# Binding the loops and strands of MsrA

The surface covered by this minibinder consisted of two neighbouring loops and an adjoining patch of β-strands on peptide methionine sulfoxide reductase MsrA from Methanolobus. The loops offered aromatic rings flanked by positive charges, while the strands offered mostly small side chains.

Target sequence: MLESGYEIATFAAGSFWRAEAIFRKVQGVIATAVGFMGGSVKFPTYEQVSEGNTGHVEAVQVVFDPQKVRYEKLLELFWVLHNPTVSGEEGPEVQSQYRSVIFYHNERQRDLAVSSKKKQESSGKFKRSIATEIVPATRFYKAREYHQQYYEKMDGGKKLR

Starting binder sequence: QEPFDNTEEDFEELLDFAKNSPKYMRQVRDLLEEWRGSAGDPEARRKVYIRFWDLGYEVNESQ

Predicted complex (target, then binder):
């Protein structure tokens, strides 16, 4: 539990620029950061991750107020914002930095993520198997500042409040 | 209230990562002292947080 009673969720759902922009629109999300997780290379650069040999994925960390938005709501958004049926077994680009991953921070998040994935699999919404991995969160390596809130900075911040 | 901050563990990891560079080890130690001295100052902690990750990339690129 963070200092303020806020919680943290970590998702890899394709490009972290787009994912961050979408999560930041959710009421109850306090802050976000984009970076890398899941691999063994420490303090990786964006260029290293994009070469595909670090094991890292692009990830967004979402700090949220559980009294205003529940983890389950963030999971619902996670499934909608990207294509979770792309797997590492389909070729080199699908083993890339854009893999679909839910990084859980505790057993409750793991259980909710597993249940959410089962619901998605049974929904008929996807033509192929959901490839999303559900794994423990590991060390998050924050990307450089120019990656943070990328789309908001492009808009000059005028509509992002 | 700053939603992201560093931890002692962060600095331990970066010191280990920089262990073969006395220059960067010194810079990380200086930043750690700044971090310890900035408790209760959200703006100072945010500046340290940004510099921490930039420094990590500098260490990586130097190796």
């Amino acid at each position: 539990m963070l200092e303020s009673g806020y919680e943290i969720a970590t998702f890899a759902a394709g490009s972290f620029w787009r994912a961050e922009a979408i999560f930041r629109k959710v009421q109850g999300v306090i802050a976000t950061a984009v970076g890398f997780m899941g691999g063994s290379v420490k303090f990786p650069t964006y260029e290293q991750v994009s070469e595909g040999n670090t094991g890292h994925v692009e990830a967004v960390q979402v700090v949220f107020d559980p009294q205003k938005v529940r983890y389950e709501k963030l999971l619902e958004l996670f499934w909608v914002l990207h294509n979770p049926t792309v797997s590492g077994e389909e070729g080199p680009e699908v083993q890339s930095q854009y893999r679909s991953v839910i990084f859980y921070h505790n057993e409750r998040q793991r259980d909710l993520a597993v249940s959410s994935k089962k619901k998605q699999e049974s929904s008929g919404k996807f033509k192929r198997s959901i490839a999303t991995e559900i794994v423990p969160a590991t060390r998050f390596y924050k990307a450089r500042e120019y990656h943070q809130q990328y789309y908001e900075k492009m808009d000059g911040g005028k509509k992002l409040r | 209230q700053e939603p992201f901050d560093n931890t002692e563990e962060d600095f331990e990891e970066l010191l280990d990562f920089a262990k073969n560079s006395p220059k960067y080890m010194r810079q990380v130690r200086d930043l750690l002292e700044e971090w310890r001295g900035s408790a209760g100052d959200p703006e100072a902690r945010r500046k340290v947080y940004i510099r921490f990750w930039d420094l990590g990339y500098e260490v990586n690129e130097s190796q």

The binder's helices 1 and 3 met the target's loops at Lys42–Thr45 and Arg139–Arg144, and its N-terminal tail lay on the strands near Ala31 and Val63. All structures and outcomes here came from computation, with no assay behind them. Each design carried one or two binder substitutions and was compared with its parent, the best design up to that point.

## Helix 3 and the target's Phe43 loop

Tyr57Glu increased predicted affinity. The tyrosine had rested against the target's Thr45, Ala143 and Arg144 and hydrogen-bonded to the backbone of Lys142. Glutamate gave up that bond and the Ala143 contact but formed a salt bridge with Arg144, while the binder's Glu61 gained contact with Thr45. A complementary charge apparently suited this spot better than a ring, and the design became the parent.

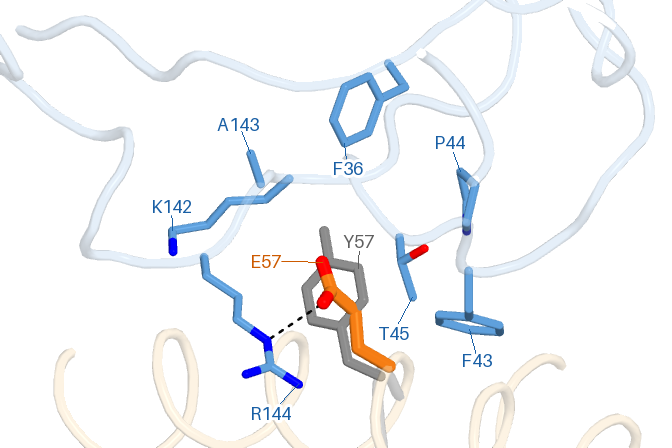
Tyr57Glu near target Thr45, Lys142 and Arg144, with the old side chain gray, the new one orange and target residues blue. Dashes in these pictures mark polar contacts in a single prediction; the description keeps to bonds found in a majority of the models.

With Ile50Leu + Asn60Asp, predicted affinity fell sharply, and the binder could not be placed reliably. In the parent, Ile50 touched target Glu145, and Asn60 hydrogen-bonded to target Gln48 and the Phe43 backbone. Aspartate lacks the amide hydrogens that asparagine can donate, a possible cause, although the two substitutions could not be separated.

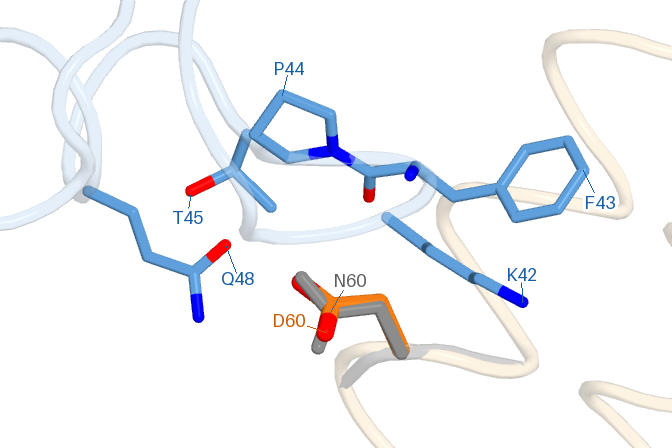
Asn60Asp, laid onto the parent's pose, near target Phe43 and Gln48.

Asn60Leu alone also caused a large decrease in predicted affinity and left the binding mode uncertain. Leucine is close to asparagine in size, but its side chain cannot form hydrogen bonds, suggesting that filling the space was no substitute for the polar links to the target.

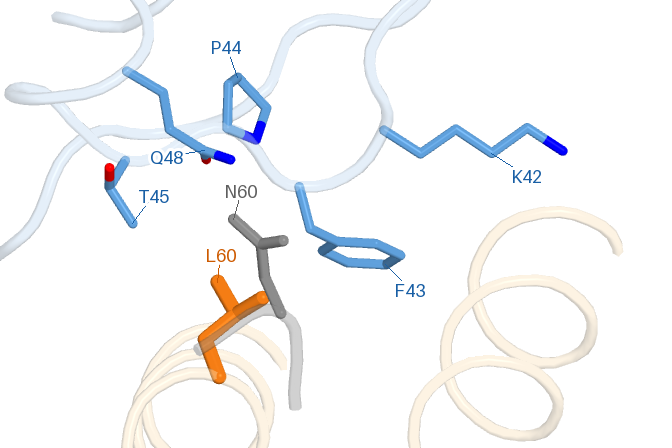
Asn60Leu beside target Phe43, Thr45 and Gln48.

Predicted affinity dropped steeply with Gly56Phe, and no dependable complex emerged. The glycine had only grazed target Phe43. Such slight contact can look like an empty pocket, but here the absence of a side chain may have let the helix approach closely.

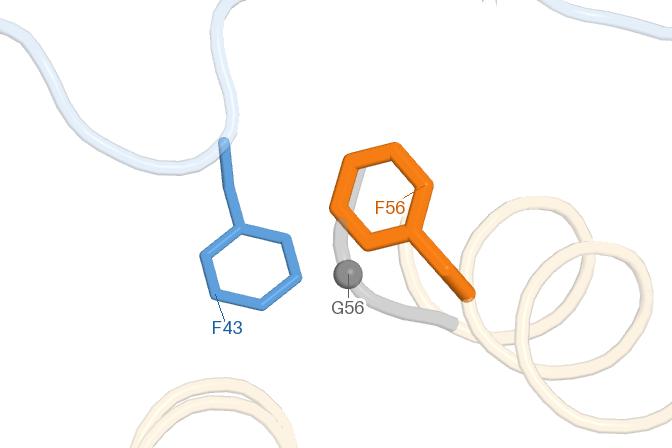
Gly56Phe next to target Phe43.

Asn60His decreased predicted affinity. Histidine kept a hydrogen bond to target Gln48 and leaned against it and Phe43, but its backbone partner switched from Phe43 to Lys42. Farther away, the binder's Phe4 lost touch with target Gln61. The larger polar ring seemed an imperfect replacement for the short amide.

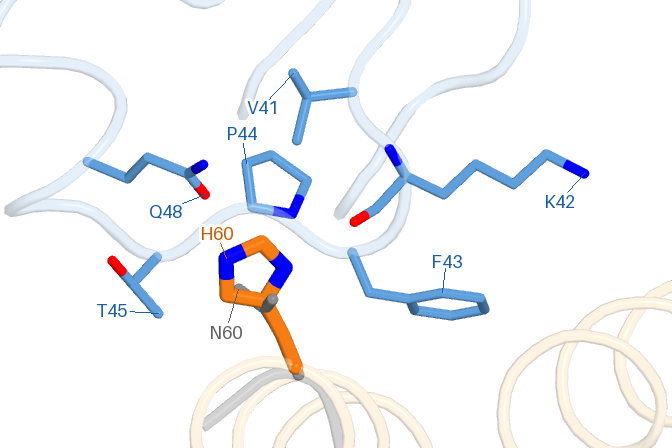
Asn60His among target Lys42, Phe43 and Gln48.

## In and around helices 1 and 3

Phe11Trp + Asn20Asp raised predicted affinity. Neither position, one in helix 1 and the other in a loop, made lasting contact with the target before or after. Elsewhere, the binder's Glu9 gained a salt bridge with target Arg139, and Glu13 reached target Lys42. Helix 1 may have settled differently, but the contacts did not reveal how, or which substitution mattered. Both were carried forward in the new parent.

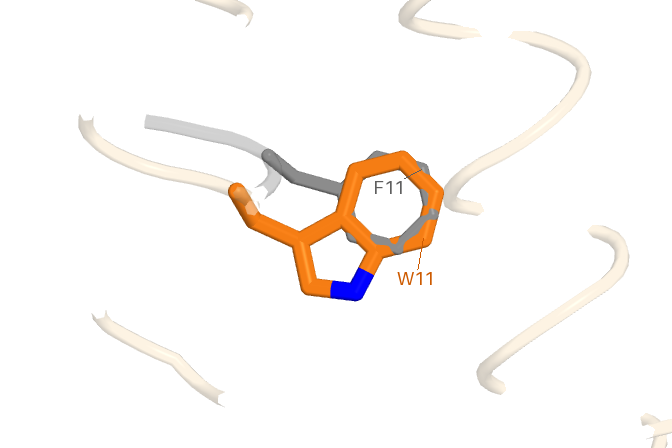
Phe11Trp, with no target residue close enough to be drawn.

Phe17Leu + Asn60Gln lowered predicted affinity. In helix 1, leucine retained the contact with target Phe43 but lost the one with Lys42. Glutamine, one carbon longer than asparagine, bonded to the target's Lys42 backbone and no longer to Gln48 or the Phe43 backbone. Either change could have been responsible.

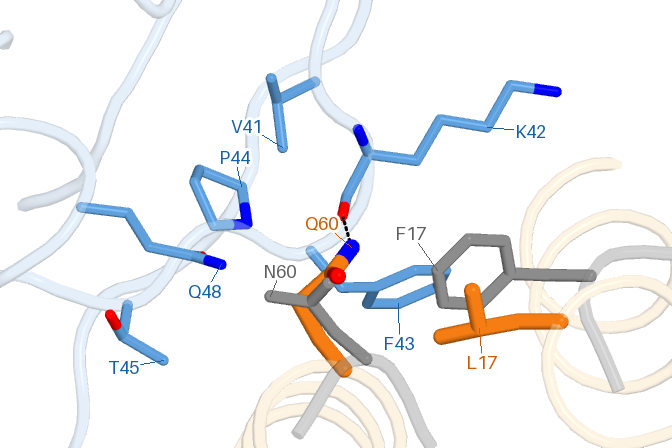
Phe17Leu + Asn60Gln around target Lys42, Phe43 and Gln48.

For Asn60Tyr, the decrease in predicted affinity was large. The ring lay against target Val41 and Gln48 without making the original hydrogen bonds. No replacement at this position had shown the bond to the Phe43 backbone, which pointed to a need for asparagine's particular length and chemistry.

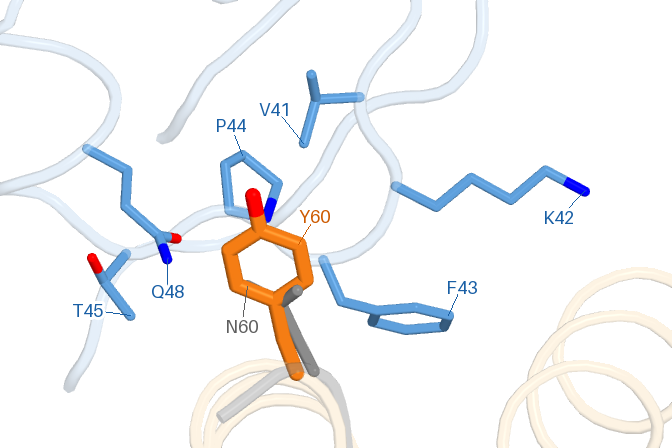
Asn60Tyr near target Val41, Phe43 and Gln48.

Ile50Asp + Trp53Gln reduced predicted affinity severely. The tryptophan had spanned both target loops, touching Phe43, Phe140, Tyr141 and Lys142. Glutamine kept Tyr141 and Lys142, adding a bond to the latter's backbone, and Asp50 traded the Glu145 contact for a salt bridge with Lys142. The binder's Pro3 also lost target Ala31, and Glu9 lost Arg139. The new polar bonds probably could not repay the lost hydrophobic surface, though neither substitution was tested alone.

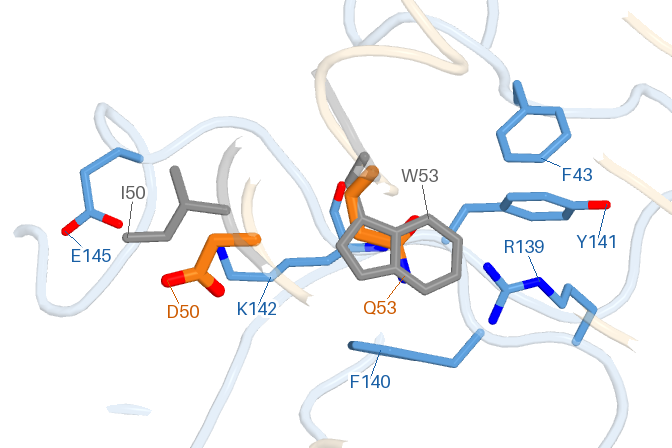
Ile50Asp + Trp53Gln facing target Phe43, Tyr141, Lys142 and Glu145.

## The N-terminal tail and the far end of helix 3

Phe4Tyr + Glu9Leu brought a steep decline in predicted affinity. In the tail, tyrosine held on to target Ala31 and Val63 but lost Thr32 and Ala33, while leucine abandoned the salt bridge to Arg139. The binder's Thr7 gained contacts with target Gln61 and Phe140, but Pro3 lost Val63 and Glu57 lost Pro44. Both a hydroxyl on a largely nonpolar patch and the missing charge were plausible causes.

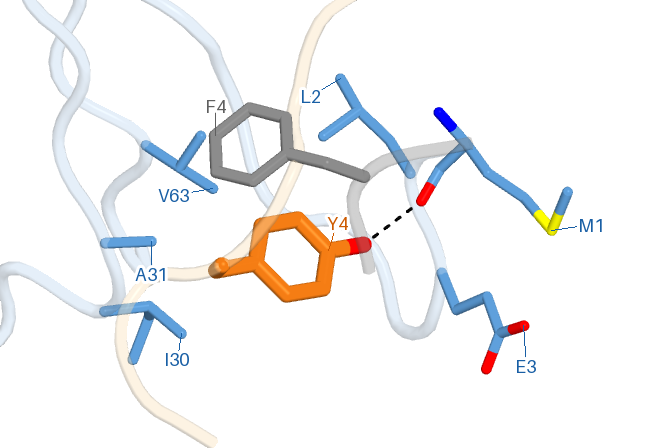
Phe4Tyr near target Ile30, Ala31 and Val63, with the old binder laid onto the new pose.

Predicted affinity was far lower with Asp54Phe + Gly56Asp, and the binder's position could not be trusted. The pair removed Asp54's salt bridge with target Arg144 and introduced a charged side chain where glycine had sat beside Phe43. Lost charge pairing, crowding or both might explain the result.

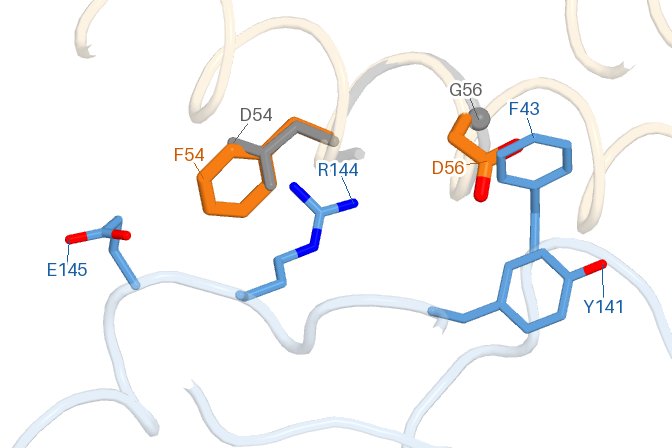
Asp54Phe + Gly56Asp, laid onto the parent's pose, near target Phe43 and Arg144.

Pro3Glu + Glu61Pro likewise cut predicted affinity heavily. Pro3 had nestled against target Ala31 and Val63, while Glu61 had touched Thr45 and paired with Arg144. Neither replacement engaged the target consistently, and the binder's Glu57 lost Pro44. Contacts thus disappeared at both ends of the chain, and proline may also have disturbed the end of helix 3.

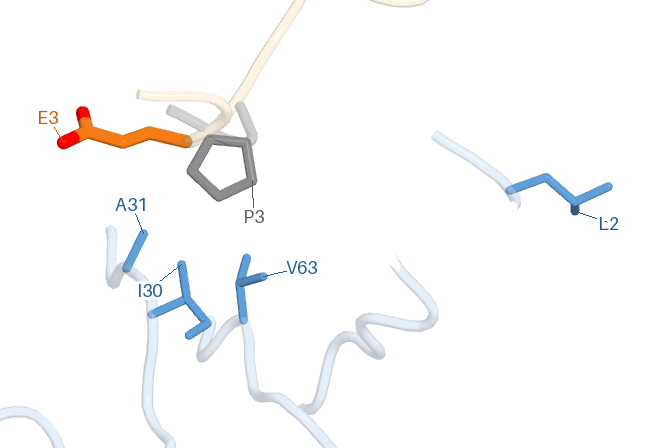
Pro3Glu beside target Ala31 and Val63.

## Helix 1, the tail and the target's Arg139

Glu13Tyr + Phe17Thr produced a large drop in predicted affinity. Glu13 had touched target Lys42, Phe43 and Tyr141, hydrogen-bonded to Tyr141 and formed a salt bridge with Arg139. Tyrosine preserved all but the salt bridge, resting against Arg139 instead, while the binder's Glu9 fitted less closely against that arginine. The small Thr17 kept Phe43 but lost Lys42. This design alone could not apportion the effect.

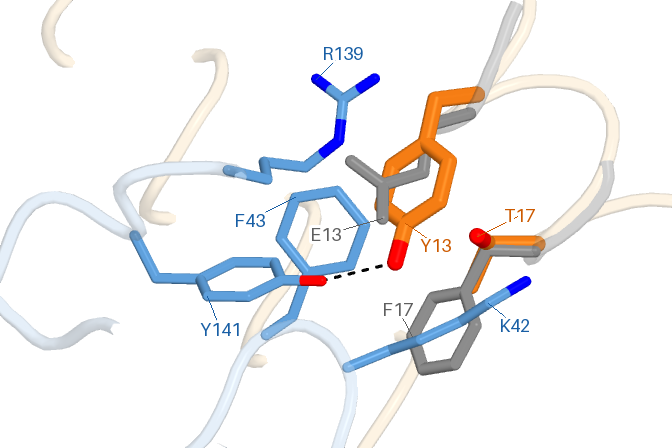
Glu13Tyr + Phe17Thr facing target Lys42, Phe43, Arg139 and Tyr141.

Glu13Lys decreased predicted affinity. Lysine touched only target Arg139, giving up the salt bridge and the contacts with Lys42, Phe43 and Tyr141. A positive charge between the target's lysine and arginine was probably repelled from the site that glutamate had occupied.

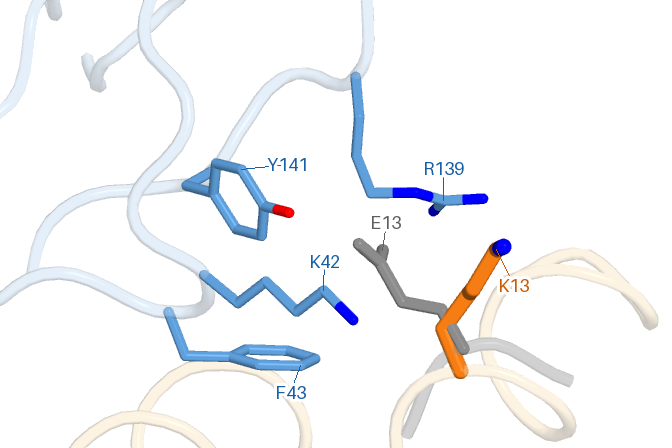
Glu13Lys near target Lys42, Phe43, Arg139 and Tyr141.

Glu2Leu left predicted affinity essentially unchanged, and the parent was retained. Near the tip of the tail, glutamate had merely brushed target Ala31, and leucine found no regular partner. The position seemed too peripheral for this change of chemistry to matter.

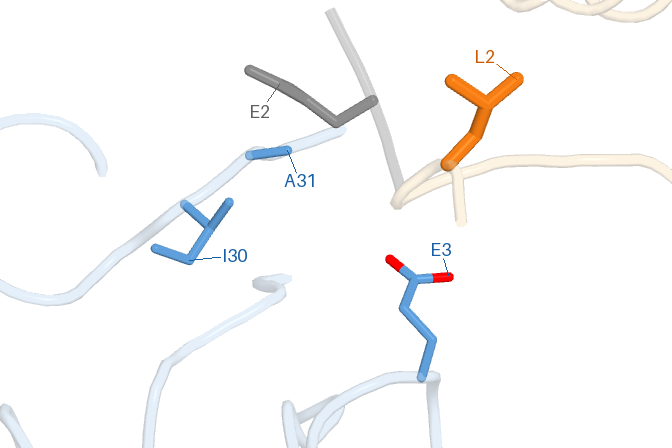
Glu2Leu near target Ile30 and Ala31.

With Glu9Pro, predicted affinity decreased greatly. Proline made no persistent target contact, and both position 9 and the binder's Asp10 lost their salt bridges to Arg139. The binder's Glu13 exchanged contact with target Lys42 for closer contact with Arg139, and in the tail Pro3 lost Val63 while Phe4 reached Ile8. Besides removing a charge, proline may have reshaped the start of helix 1.

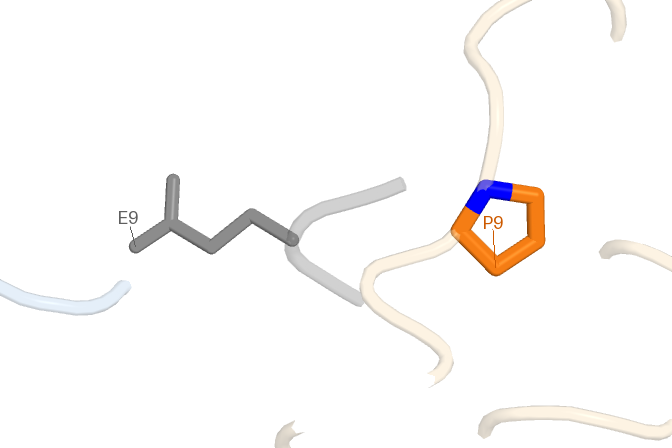
Glu9Pro, with the old binder laid onto the new pose and no target residue close enough to be drawn.

Glu13Tyr by itself made little difference to predicted affinity and was not carried forward. As before, the ring touched target Lys42, Phe43, Arg139 and Tyr141 and kept the hydrogen bond to Tyr141, while Glu9 sat less snugly against Arg139. The salt bridge from position 13 therefore appeared replaceable when the other contacts survived. This also implicated Phe17Thr in the earlier pair's large decrease, at least alongside Tyr13.

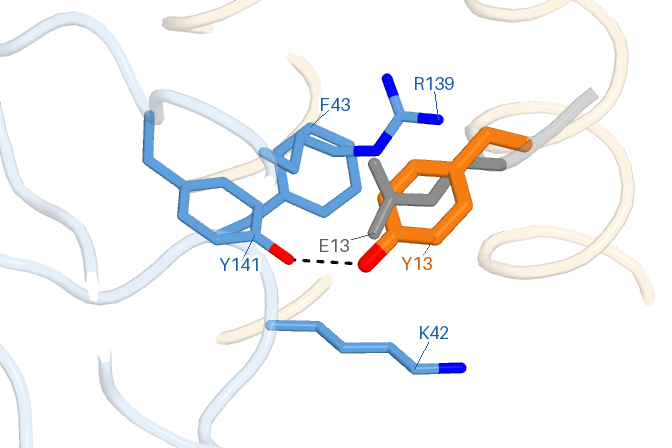
Glu13Tyr among target Lys42, Phe43, Arg139 and Tyr141.

## The aromatic centre

Glu13Asp + Trp53Ile sent predicted affinity sharply down. The shorter aspartate kept the salt bridge to target Arg139 but no longer reached Lys42, Phe43 or Tyr141. Isoleucine touched Lys142 and Arg144, leaving the target's aromatic rings behind. The binder's Glu9 also loosened against Arg139, and Glu57 lost Pro44. Retaining charge at one position and hydrophobicity at the other was apparently insufficient without the original reach, though their separate effects remained unknown.

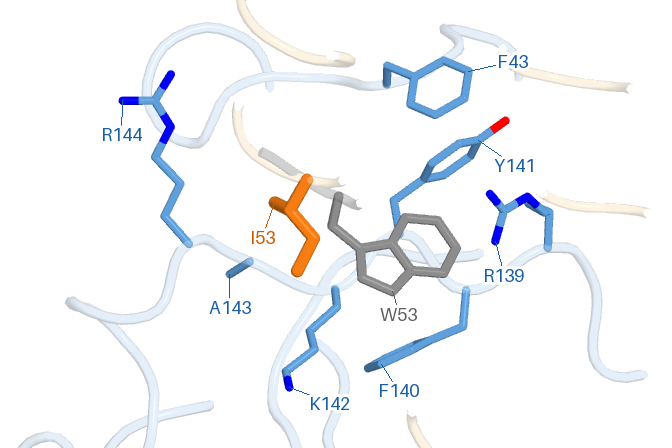
Trp53Ile facing target Phe43, Phe140, Tyr141, Lys142 and Arg144.

Gly56Ile led to a large decrease in predicted affinity. Isoleucine did press against target Phe43, but the binder shifted. Its Leu14 lost Phe43, Phe17 lost Lys42 and Glu13 no longer lay against Tyr141, although Glu13 drew closer to Arg139 and Asn60 met Thr45. Together with the phenylalanine and aspartate variants, this suggested that a side chain here wedged the partners out of alignment.

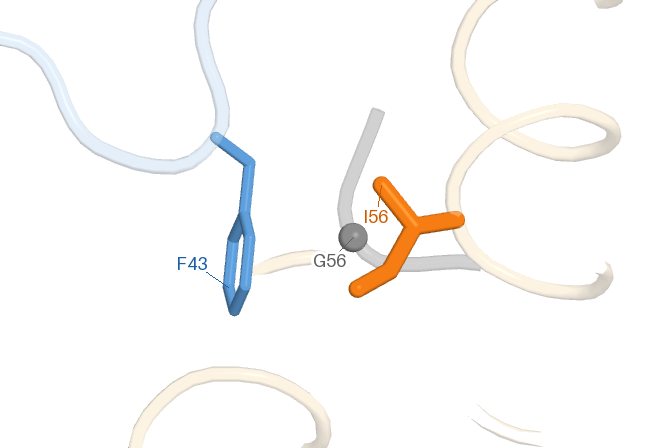
Gly56Ile next to target Phe43.

## The whole interface

The best design overall combined Phe11Trp + Asn20Asp + Tyr57Glu. Its predicted affinity was far higher than that of the starting binder, and its interface was modelled with confidence.

Final binder sequence: QEPFDNTEEDWEELLDFAKDSPKYMRQVRDLLEEWRGSAGDPEARRKVYIRFWDLGEEVNESQ

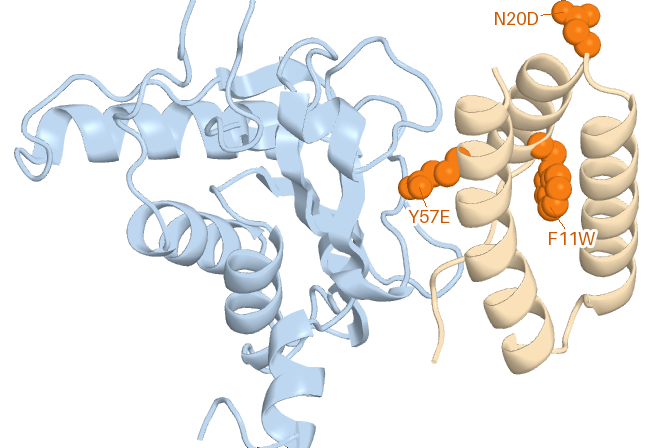
The final complex, with the target pale blue, the binder pale orange and the side chains that differ from the start as orange spheres.

The predictions favored a close hydrophobic fit around target Phe43, supplied by the binder's Leu14, Phe17, Phe52 and Trp53, with Gly56 leaving room. Large aromatics appeared preferable at 17 and 53, although the evidence came from paired substitutions. Position 60 favored asparagine, bonded to target Gln48 and the Phe43 backbone.

Around that centre, the predictions favored acidic side chains: the binder's Glu9 and Asp10 toward target Arg139, and Asp54, Glu57 and Glu61 toward Arg144. Among these, only Glu57 was isolated as a gain. Position 13 accepted glutamate or tyrosine, both able to reach Phe43 and hydrogen-bond to Tyr141. The tail's Pro3 and Phe4 provided nonpolar cover for the target's strands, while Trp11 and Asp20 helped as a pair without steady target contact.

The changes to avoid, by these predictions, were adding a side chain at binder position 56, replacing Asn60, shrinking the central aromatics, and placing lysine at 13 or proline at 9. New contacts offered little when they came at the expense of the fit around the target's Phe43.